Mutations in a minibinder designed against the tyrosine recombinase XerD

Target, XerD from an uncultured Acetatifactor species (possibly a single domain): MKTTDFAECLTAFLKIYLSSRNMSENTVKSYRDTFKLILVFSEEQYHISAERLTLEKFNSDFIENFLMWLNTNRDNSVSTQNQRLAAIHAFIHYIKTRKPEYLFQNQRILEISSLRQPQPELAYLTAETVKSVIAEISMTTRFGRRDAVLLSLLYDSAARVQELTDLRVRDVRLVKPYTVTLTGKGNKARTVPISTNMAEILKSYIKENHLSVNEKLDYPLFFNHQRHKMTRAGIA

Starting binder, 82 residues: MSLEEQLEELLAELAEALEEGNPRAFRRLFVAAAIVAQEIYDEAEDDDEDSERSRRLAREALRRIEELAEEFLRRLRRRRRQ

A model of the two together, with the target as the first chain:
Amino acid sequence: MKTTDFAECLTAFLKIYLSSRNMSENTVKSYRDTFKLILVFSEEQYHISAERLTLEKFNSDFIENFLMWLNTNRDNSVSTQNQRLAAIHAFIHYIKTRKPEYLFQNQRILEISSLRQPQPELAYLTAETVKSVIAEISMTTRFGRRDAVLLSLLYDSAARVQELTDLRVRDVRLVKPYTVTLTGKGNKARTVPISTNMAEILKSYIKENHLSVNEKLDYPLFFNHQRHKMTRAGIA
Amino acid sequence: MSLEEQLEELLAELAEALEEGNPRAFRRLFVAAAIVAQEIYDEAEDDDEDSERSRRLAREALRRIEELAEEFLRRLRRRRRQ
């Protein structure tokens, strides 16, 4: 079977380039999983099999449609979508100097923005690693468990730490569609989706801390010993 | 103590918890270090050289945390098989 220019570049990217940059196993796996999903999307929505997908067809319209397809058909957390886009951007940076004939097309792909601040060109601490470290054994302290839930939400929502420490119980929607409402700079609120798994973690946290009653809707979701919202210094 | 100093101490303690085989300490320190590193990244919001330096420091710390966590998970899986 003759390989396309896309397949050749992708193989070199995943096997050679990422190894030379000392990327973690979880990061390489996350990037590989993104391109597996791209191939599924290509087949299902464009009827382009893996052996026919070329760099010419891997353009900004294709990528925007892929991200839309992920949101509606697969996995719709902000963190997951941003991780998928980060993998695509890393690949485009890899081929940019190696395939100058696609310079304009590739620049357009790099201009597709994330739902939050752009992720680093290469993702270094992955959501999969975070989930794996904190999922298996309960923290022994209430505030250790609080901080683990906060970190899980941070990665699922791609929020800023301050946005999470400012959350109230009312800001979390735990019936479908699962969302959290974040308040950023300038007191501007945004509502972002969270995964089903994150929603289950939050349900357990709220139950453990007796936060499920209407009288506590304005209480901080993440609180310190004095039942006030936690500060960033309180993590230590 | 600055967030950068806190992160430095947390990374040292995290590495020590891994070597000592203390899973509870490791998980606690992992969570703390990851949050502090992200906080440093969040606060580096400008396009100037100081902000880029802080973002680079945070990214390097997150890479180190990922490496330690992967080794932790490898050791944890090995213990379960024994």
């Amino acid at each position: 079977m003759k390989t396309t220019d896309f397949a050749e570049c992708l193989t070199a990217f995943l096997k050679i380039y990422l190894s030379s940059r000392n990327m973690s196993e979880n990061t390489v796996k996350s990037y590989r999983d993104t391109f597996k999903l791209i191939l599924v999307f290509s087949e299902e929505q464009y009827h382009i099999s893996a052996e026919r997908l070329t760099l010419e067809k891997f353009n900004s319209d294709f990528i925007e449609n892929f991200l839309m397809w992920l949101n509606t058909n697969r996995d719709n957390s902000v963190s997951t979508q941003n991780q998928r886009l980060a993998a695509i951007h890393a690949f485009i940076h890899y081929i940019k100097t190696r395939k100058p004939e696609y310079l304009f097309q590739n620049q357009r792909i790099l201009e597709i923005s994330s739902l939050r601040q752009p992720q680093p060109e290469l993702a270094y601490l992955t959501a999969e690693t975070v989930k794996s470290v904190i999922a298996e054994i309960s923290m022994t302290t209430r505030f250790g468990r609080r901080d683990a839930v906060l970190l899980s939400l941070l990665y699922d929502s791609a929020a800023r730490v301050q946005e999470l420490t400012d959350l109230r119980v009312r800001d979390v929607r735990l019936v479908k569609p699962y969302t959290v409402t974040l308040t950023g700079k300038g007191n501007k609120a945004r509502t972002v989706p969270i995964s089903t798994n994150m929603a289950e973690i939050l349900k357990s946290y709220i139950k453990e801390n007796h936060l499920s009653v209407n009288e506590k809707l304005d209480y901080p979701l993440f609180f310190n010993h004095q039942r006030h919202k936690m500060t960033r210094a309180g993590i230590a | 103590m600055s967030l950068e100093e806190q992160l430095e101490e947390l990374l040292a303690e995290l590495a020590e918890a891994l070597e000592e085989g203390n899973p509870r300490a490791f998980r606690r320190l992992f969570v703390a270090a990851a949050i502090v590193a992200q906080e440093i990244y969040d606060e580096a919001e400008d396009d100037d050289e100081d902000s880029e330096r802080s973002r680079r420091l945070a990214r390097e710390a997150l890479r180190r945390i990922e490496e330690l966590a992967e080794e932790f998970l490898r050791r944890l899986r090995r213990r379960r098989r024994q």

In the starting model, binder helix 2 laid F30, V31, A34 and I35 against a largely hydrophobic surface that included target L125, V130, V133, L150 and L151. Its acidic end approached target R160, K185 and R232. Binder helix 3 ran past target Y124, T129 and E136 and made hydrogen bonds with target S24 to N26.

All structures and binding outcomes were computed, and none was measured. Each round mutated the best design so far, called the reference, and was compared with it. Residues belong to the binder unless assigned to the target.

Round 1 combined R28I and F30W, and predicted binding deteriorated sharply. R28 had only grazed target M139, whereas F30 had nestled among target L125, V130, V133, I134 and L151. The variant could not be placed reliably on the target. Tryptophan may have been too bulky for that site, but the two mutations were not separated.

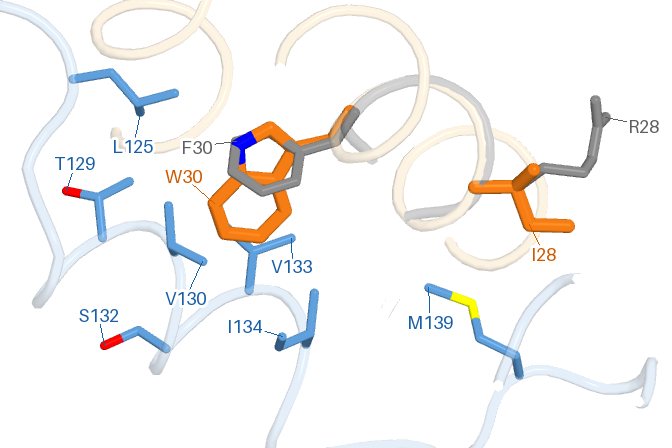
F30W and R28I laid onto the earlier pose near target L125, V133 and M139, with old side chains gray, new ones orange and target residues blue. In every panel, a dashed line is a polar contact in that particular model; only those that persist from model to model count as bonds in the text.

Round 2 introduced R28Y and E70A. Predicted affinity worsened greatly. The binder adopted a different pose, in which Y28 hydrogen-bonded to target D147 and touched target L150, L151 and I235. On helix 3, alanine gave up the hydrogen bonds from E70 to target S24 and the backbone of target E25 and N26. Either mutation could have displaced the binder.

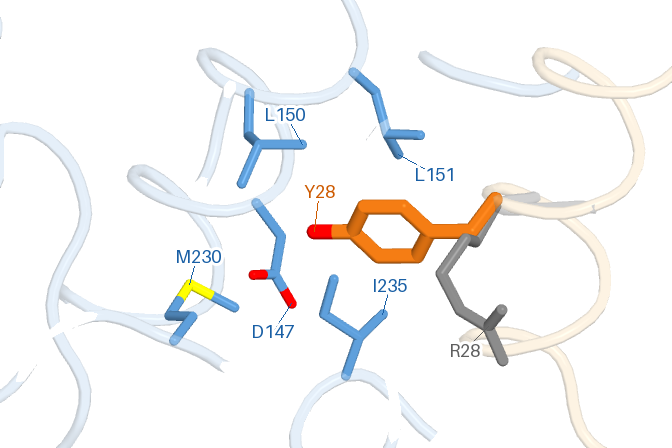
R28Y near target D147, L150, L151 and I235, with the old binder laid onto the new pose.

In round 3, the binding prediction for R63I was essentially no change. Isoleucine rested on target Y124 as arginine had, although E66 lost its contact with that residue. The packing at this helix 3 position apparently did not require a positive charge.

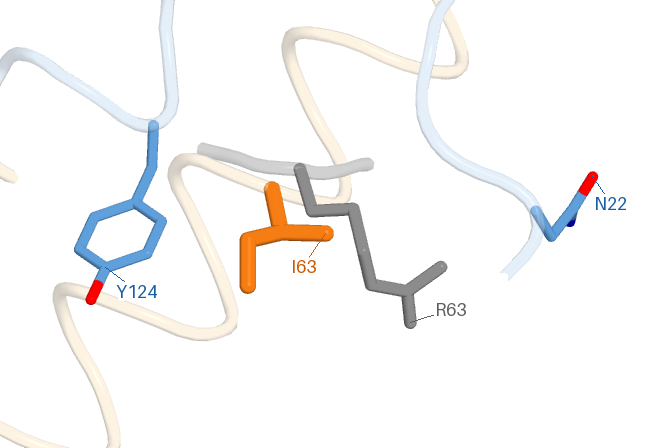
R63I beside target N22 and Y124.

In round 4, the E39L variant beat the reference on predicted affinity. E39, on helix 2, had touched target V161 and formed a salt bridge with target R232; leucine kept only the valine contact. A nonpolar side chain plausibly suited that neighbor better, since partly burying a carboxylate can cost more than a salt bridge returns. E39L was carried forward.

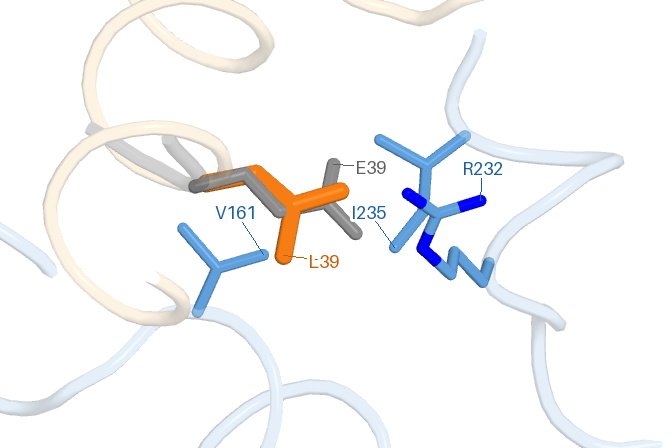
E39L near target V161, R232 and I235.

In round 5, the affinity of the R59F variant was expected to stay level with the reference. Arginine on helix 3 had lain against target E121 and Y124, while phenylalanine met target A123 instead, an apparently even exchange that was not retained.

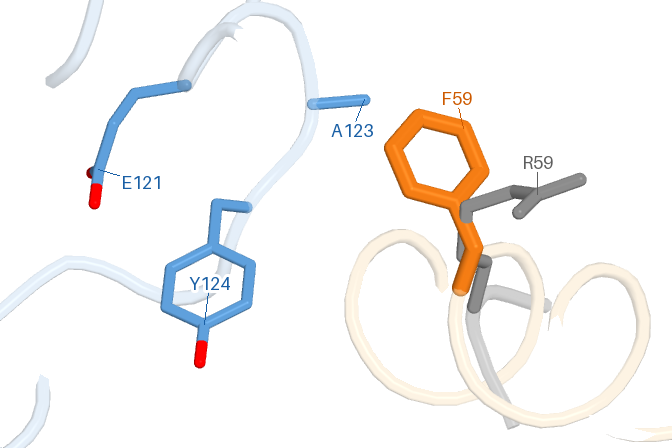
R59F near target E121, A123 and Y124.

Round 6 paired Q38N with E45K, and modelled binding deteriorated. The shorter N38 kept target L154 and traded target V161 for a hydrogen bond to target Y155. In the loop after helix 2, E45 had formed salt bridges with target R160 and K185, whereas lysine found no stable partner. Charge reversal beside this basic patch was a plausible cause, though it was not tested alone.

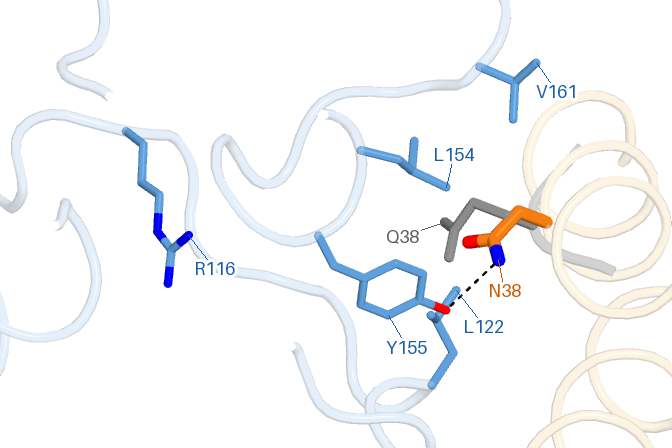
Q38N among target L122, L154, Y155 and V161.

Round 7 introduced I65M. Computed affinity was maintained. Isoleucine on helix 3 had packed against target L125, which methionine only brushed, suggesting that close contact from this position contributed little.

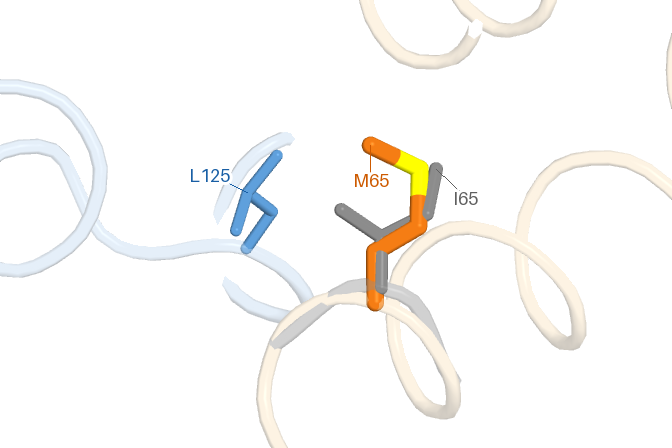
I65M beside target L125, with the old binder laid onto the new pose.

In round 8, the binding prediction for A32R with R59I was a gain. A32, on helix 2, had made no lasting contact. Arginine reached far enough to form a salt bridge with target D147 and hydrogen bonds to the backbone of target G234, I235 and A236, despite the like charge of target R146 nearby. I59 kept target Y124 but lost target E121. The new polar network seemed the likelier source of the gain, although neither mutation was isolated. Both were carried forward.

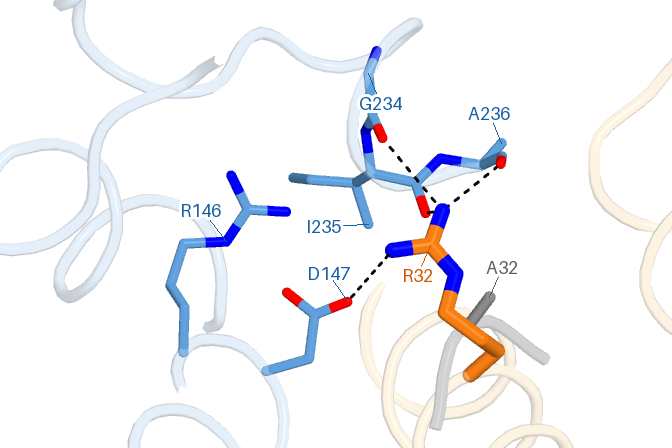
A32R near target R146, D147 and G234 to A236.

In round 9, the E66L variant lost heavily to the reference on predicted affinity. E66, on helix 3, had hydrogen-bonded to target N26, T129 and the backbone of target T126. Leucine packed against target Y124, L125 and T129 but could form none of those bonds, and R27 and L73 also lost contacts. The glutamate probably helped hold the helix in register.

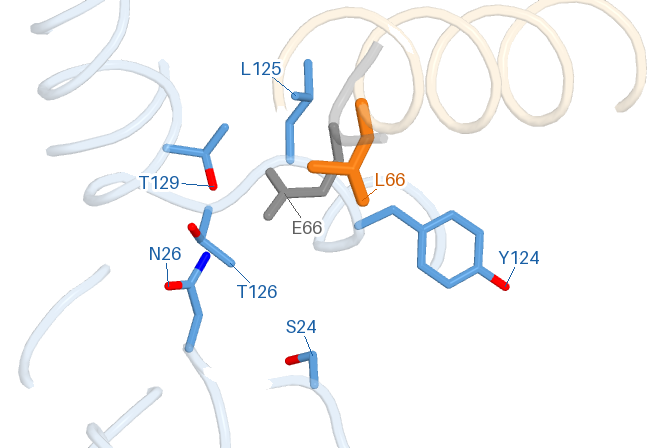
E66L among target S24, N26, L125, T126 and T129.

In round 10, the affinity of the R80F variant was predicted to remain about level. The salt bridge from the end of helix 3 to target E136 disappeared, and phenylalanine made no persistent contact. The pose shifted and R27 paired with target E136 instead, which may have compensated.

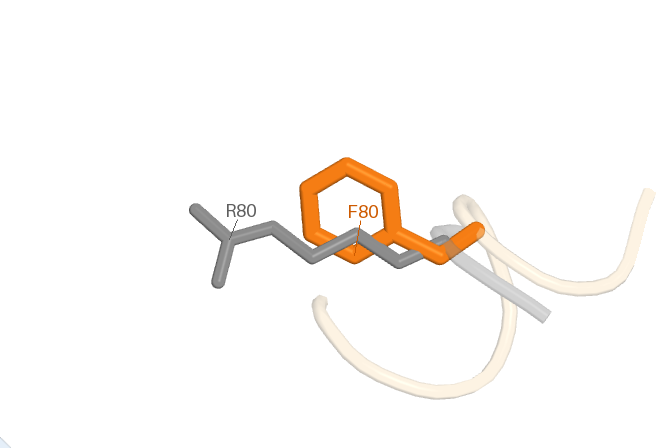
R80F with the old binder laid onto the new pose and no target residue close enough to draw.

Round 11 tested I59K, and predicted binding held steady. Lysine leaned on target Y124 as isoleucine had, presumably through its methylene groups. Together with round 5, this suggested a permissive position and pointed further toward A32R as the useful mutation of round 8.

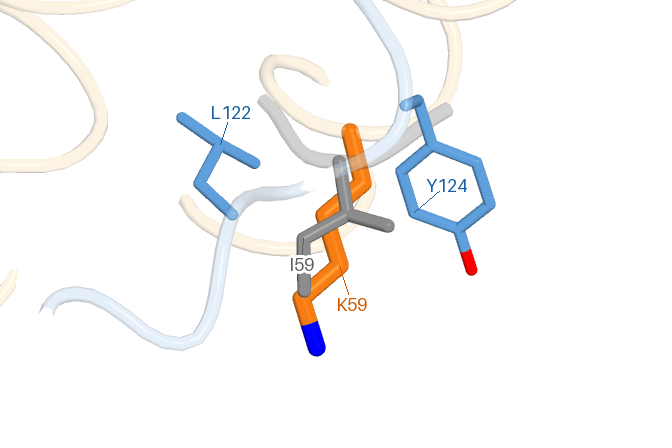
I59K near target L122 and Y124.

Round 12 introduced L76F. Modelled affinity was about unchanged. Both side chains touched target E136 from late in helix 3, and the larger ring found no additional partner.

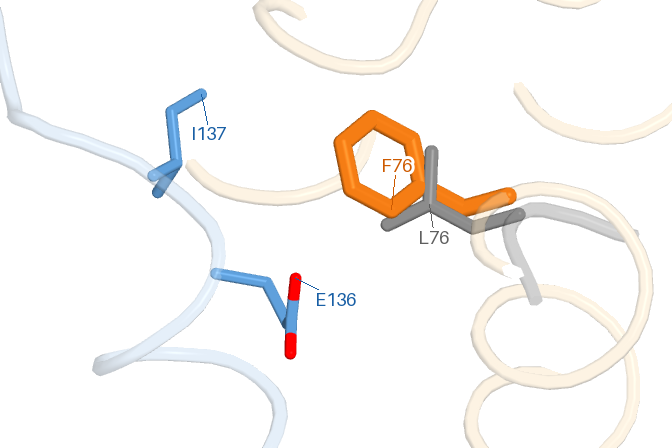
L76F beside target E136 and I137.

In round 13, the binding prediction for F30Y was a loss. Tyrosine kept the contacts with target L125, V130, V133 and L151, but P23 parted from target I137 and R27 from target I134. A hydroxyl was probably costly in so nonpolar a site, and its added size would also fit the tryptophan result of round 1.

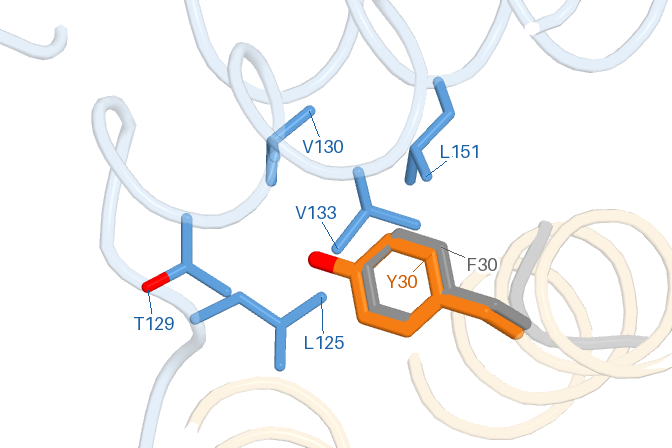
F30Y among target L125, V130, V133 and L151.

In round 14, the variant carrying Q38F and L73D tied with the reference on predicted affinity. F38 kept target L154 and exchanged target V161 for target L122 and Y155. On helix 3, L73 had covered target S132, V133 and E136, while aspartate scarcely reached the serine. The effects may have cancelled, or both may have been small.

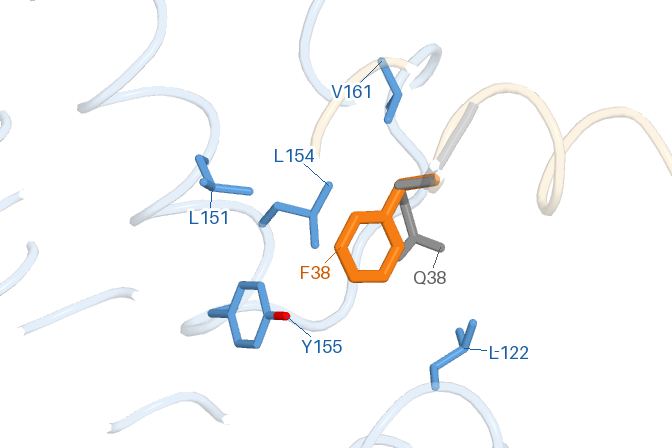
Q38F among target L122, L154, Y155 and V161.

In round 15, the affinity of the variant carrying R27K and D42Q was predicted to rise above the reference. Early in helix 2, lysine preserved the hydrogen bonds to the backbone of target I134 and I137 while losing target S138. At the other end, glutamine kept the contacts with target R160 and V161 and added a hydrogen bond to the backbone of target A159. Q38 also gained one to target Y155. The longer amide, able to both donate and accept, may have matched the target backbone better, but the credit could not be divided. Both mutations were carried forward.

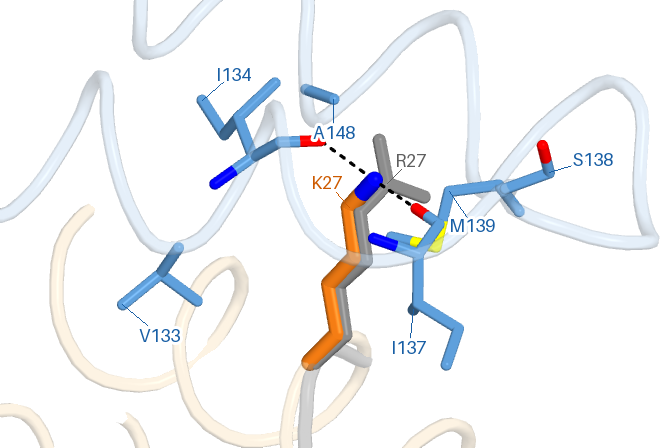
R27K near target I134, I137, S138 and M139.

Round 16 tested Q38M, and computed binding held steady. Methionine lost the hydrogen bond to target Y155 but packed against it and target L122, while keeping target E121 and L154. Added nonpolar contact apparently offset the missing bond.

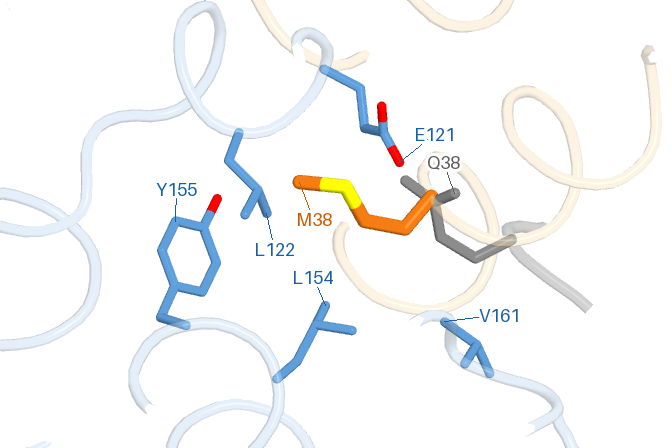
Q38M among target E121, L122, L154 and Y155.

Round 17 introduced P23I and R63D. Predicted affinity worsened greatly. P23, at the start of helix 2, had rested on target I137, a contact isoleucine did not sustain. D63 hardly reached target Y124, and K27 moved from target I134 to target E136. Since isoleucine had been tolerated at position 63, aspartate may have been too short or too polar there, although removing the proline could also have disturbed helix 2.

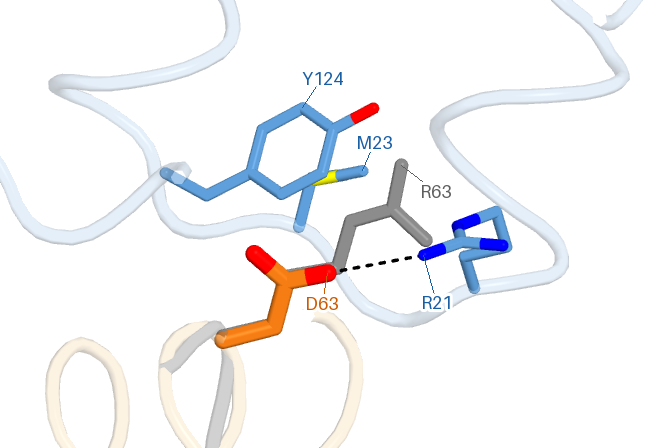
R63D near target R21, M23 and Y124, with the old binder laid onto the new pose.

The best design was that of round 15, carrying R27K, A32R, E39L, D42Q and R59I. Its interface was modelled with confidence, and it was predicted to bind far better than the starting design.

Final binder: MSLEEQLEELLAELAEALEEGNPRAFKRLFVRAAIVAQLIYQEAEDDDEDSERSRRLAIEALRRIEELAEEFLRRLRRRRRQ

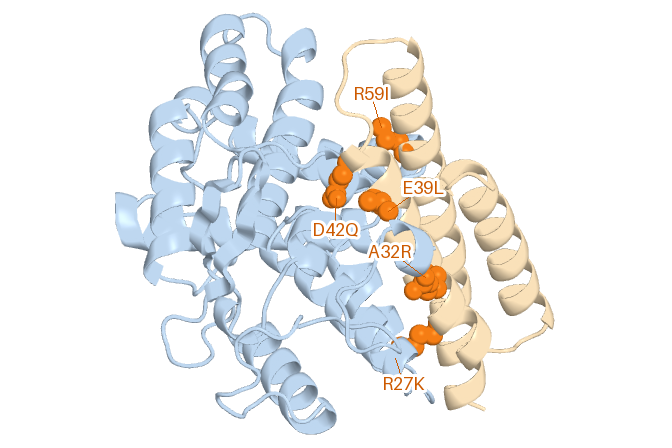
The final complex, with the target pale blue, the binder pale orange and side chains that differ from the start shown as orange spheres.

Overall, the predictions favored a hydrophobic face on helix 2, made of F30, V31, A34, I35 and L39, against the surface running from target V133 through L151 to V161. Around it they favored long polar side chains able to reach the target backbone: K27, R32 and Q42, each gained within a pair of mutations, and E66 on helix 3. Acidic E45, facing target R160 and K185, and E70, near target S24 to N26, also appeared worth keeping, though only on the evidence of double mutants. Positions 38, 59, 63, 65, 76 and 80 each accepted a hydrophobic replacement without predicted benefit. The predictions argued most directly against a hydroxyl on the ring at position 30 and a nonpolar residue at 66. Less directly, they argued against tryptophan at 30, lysine at 45, aspartate at 63, and replacing P23 or R28 with bulky hydrophobic residues.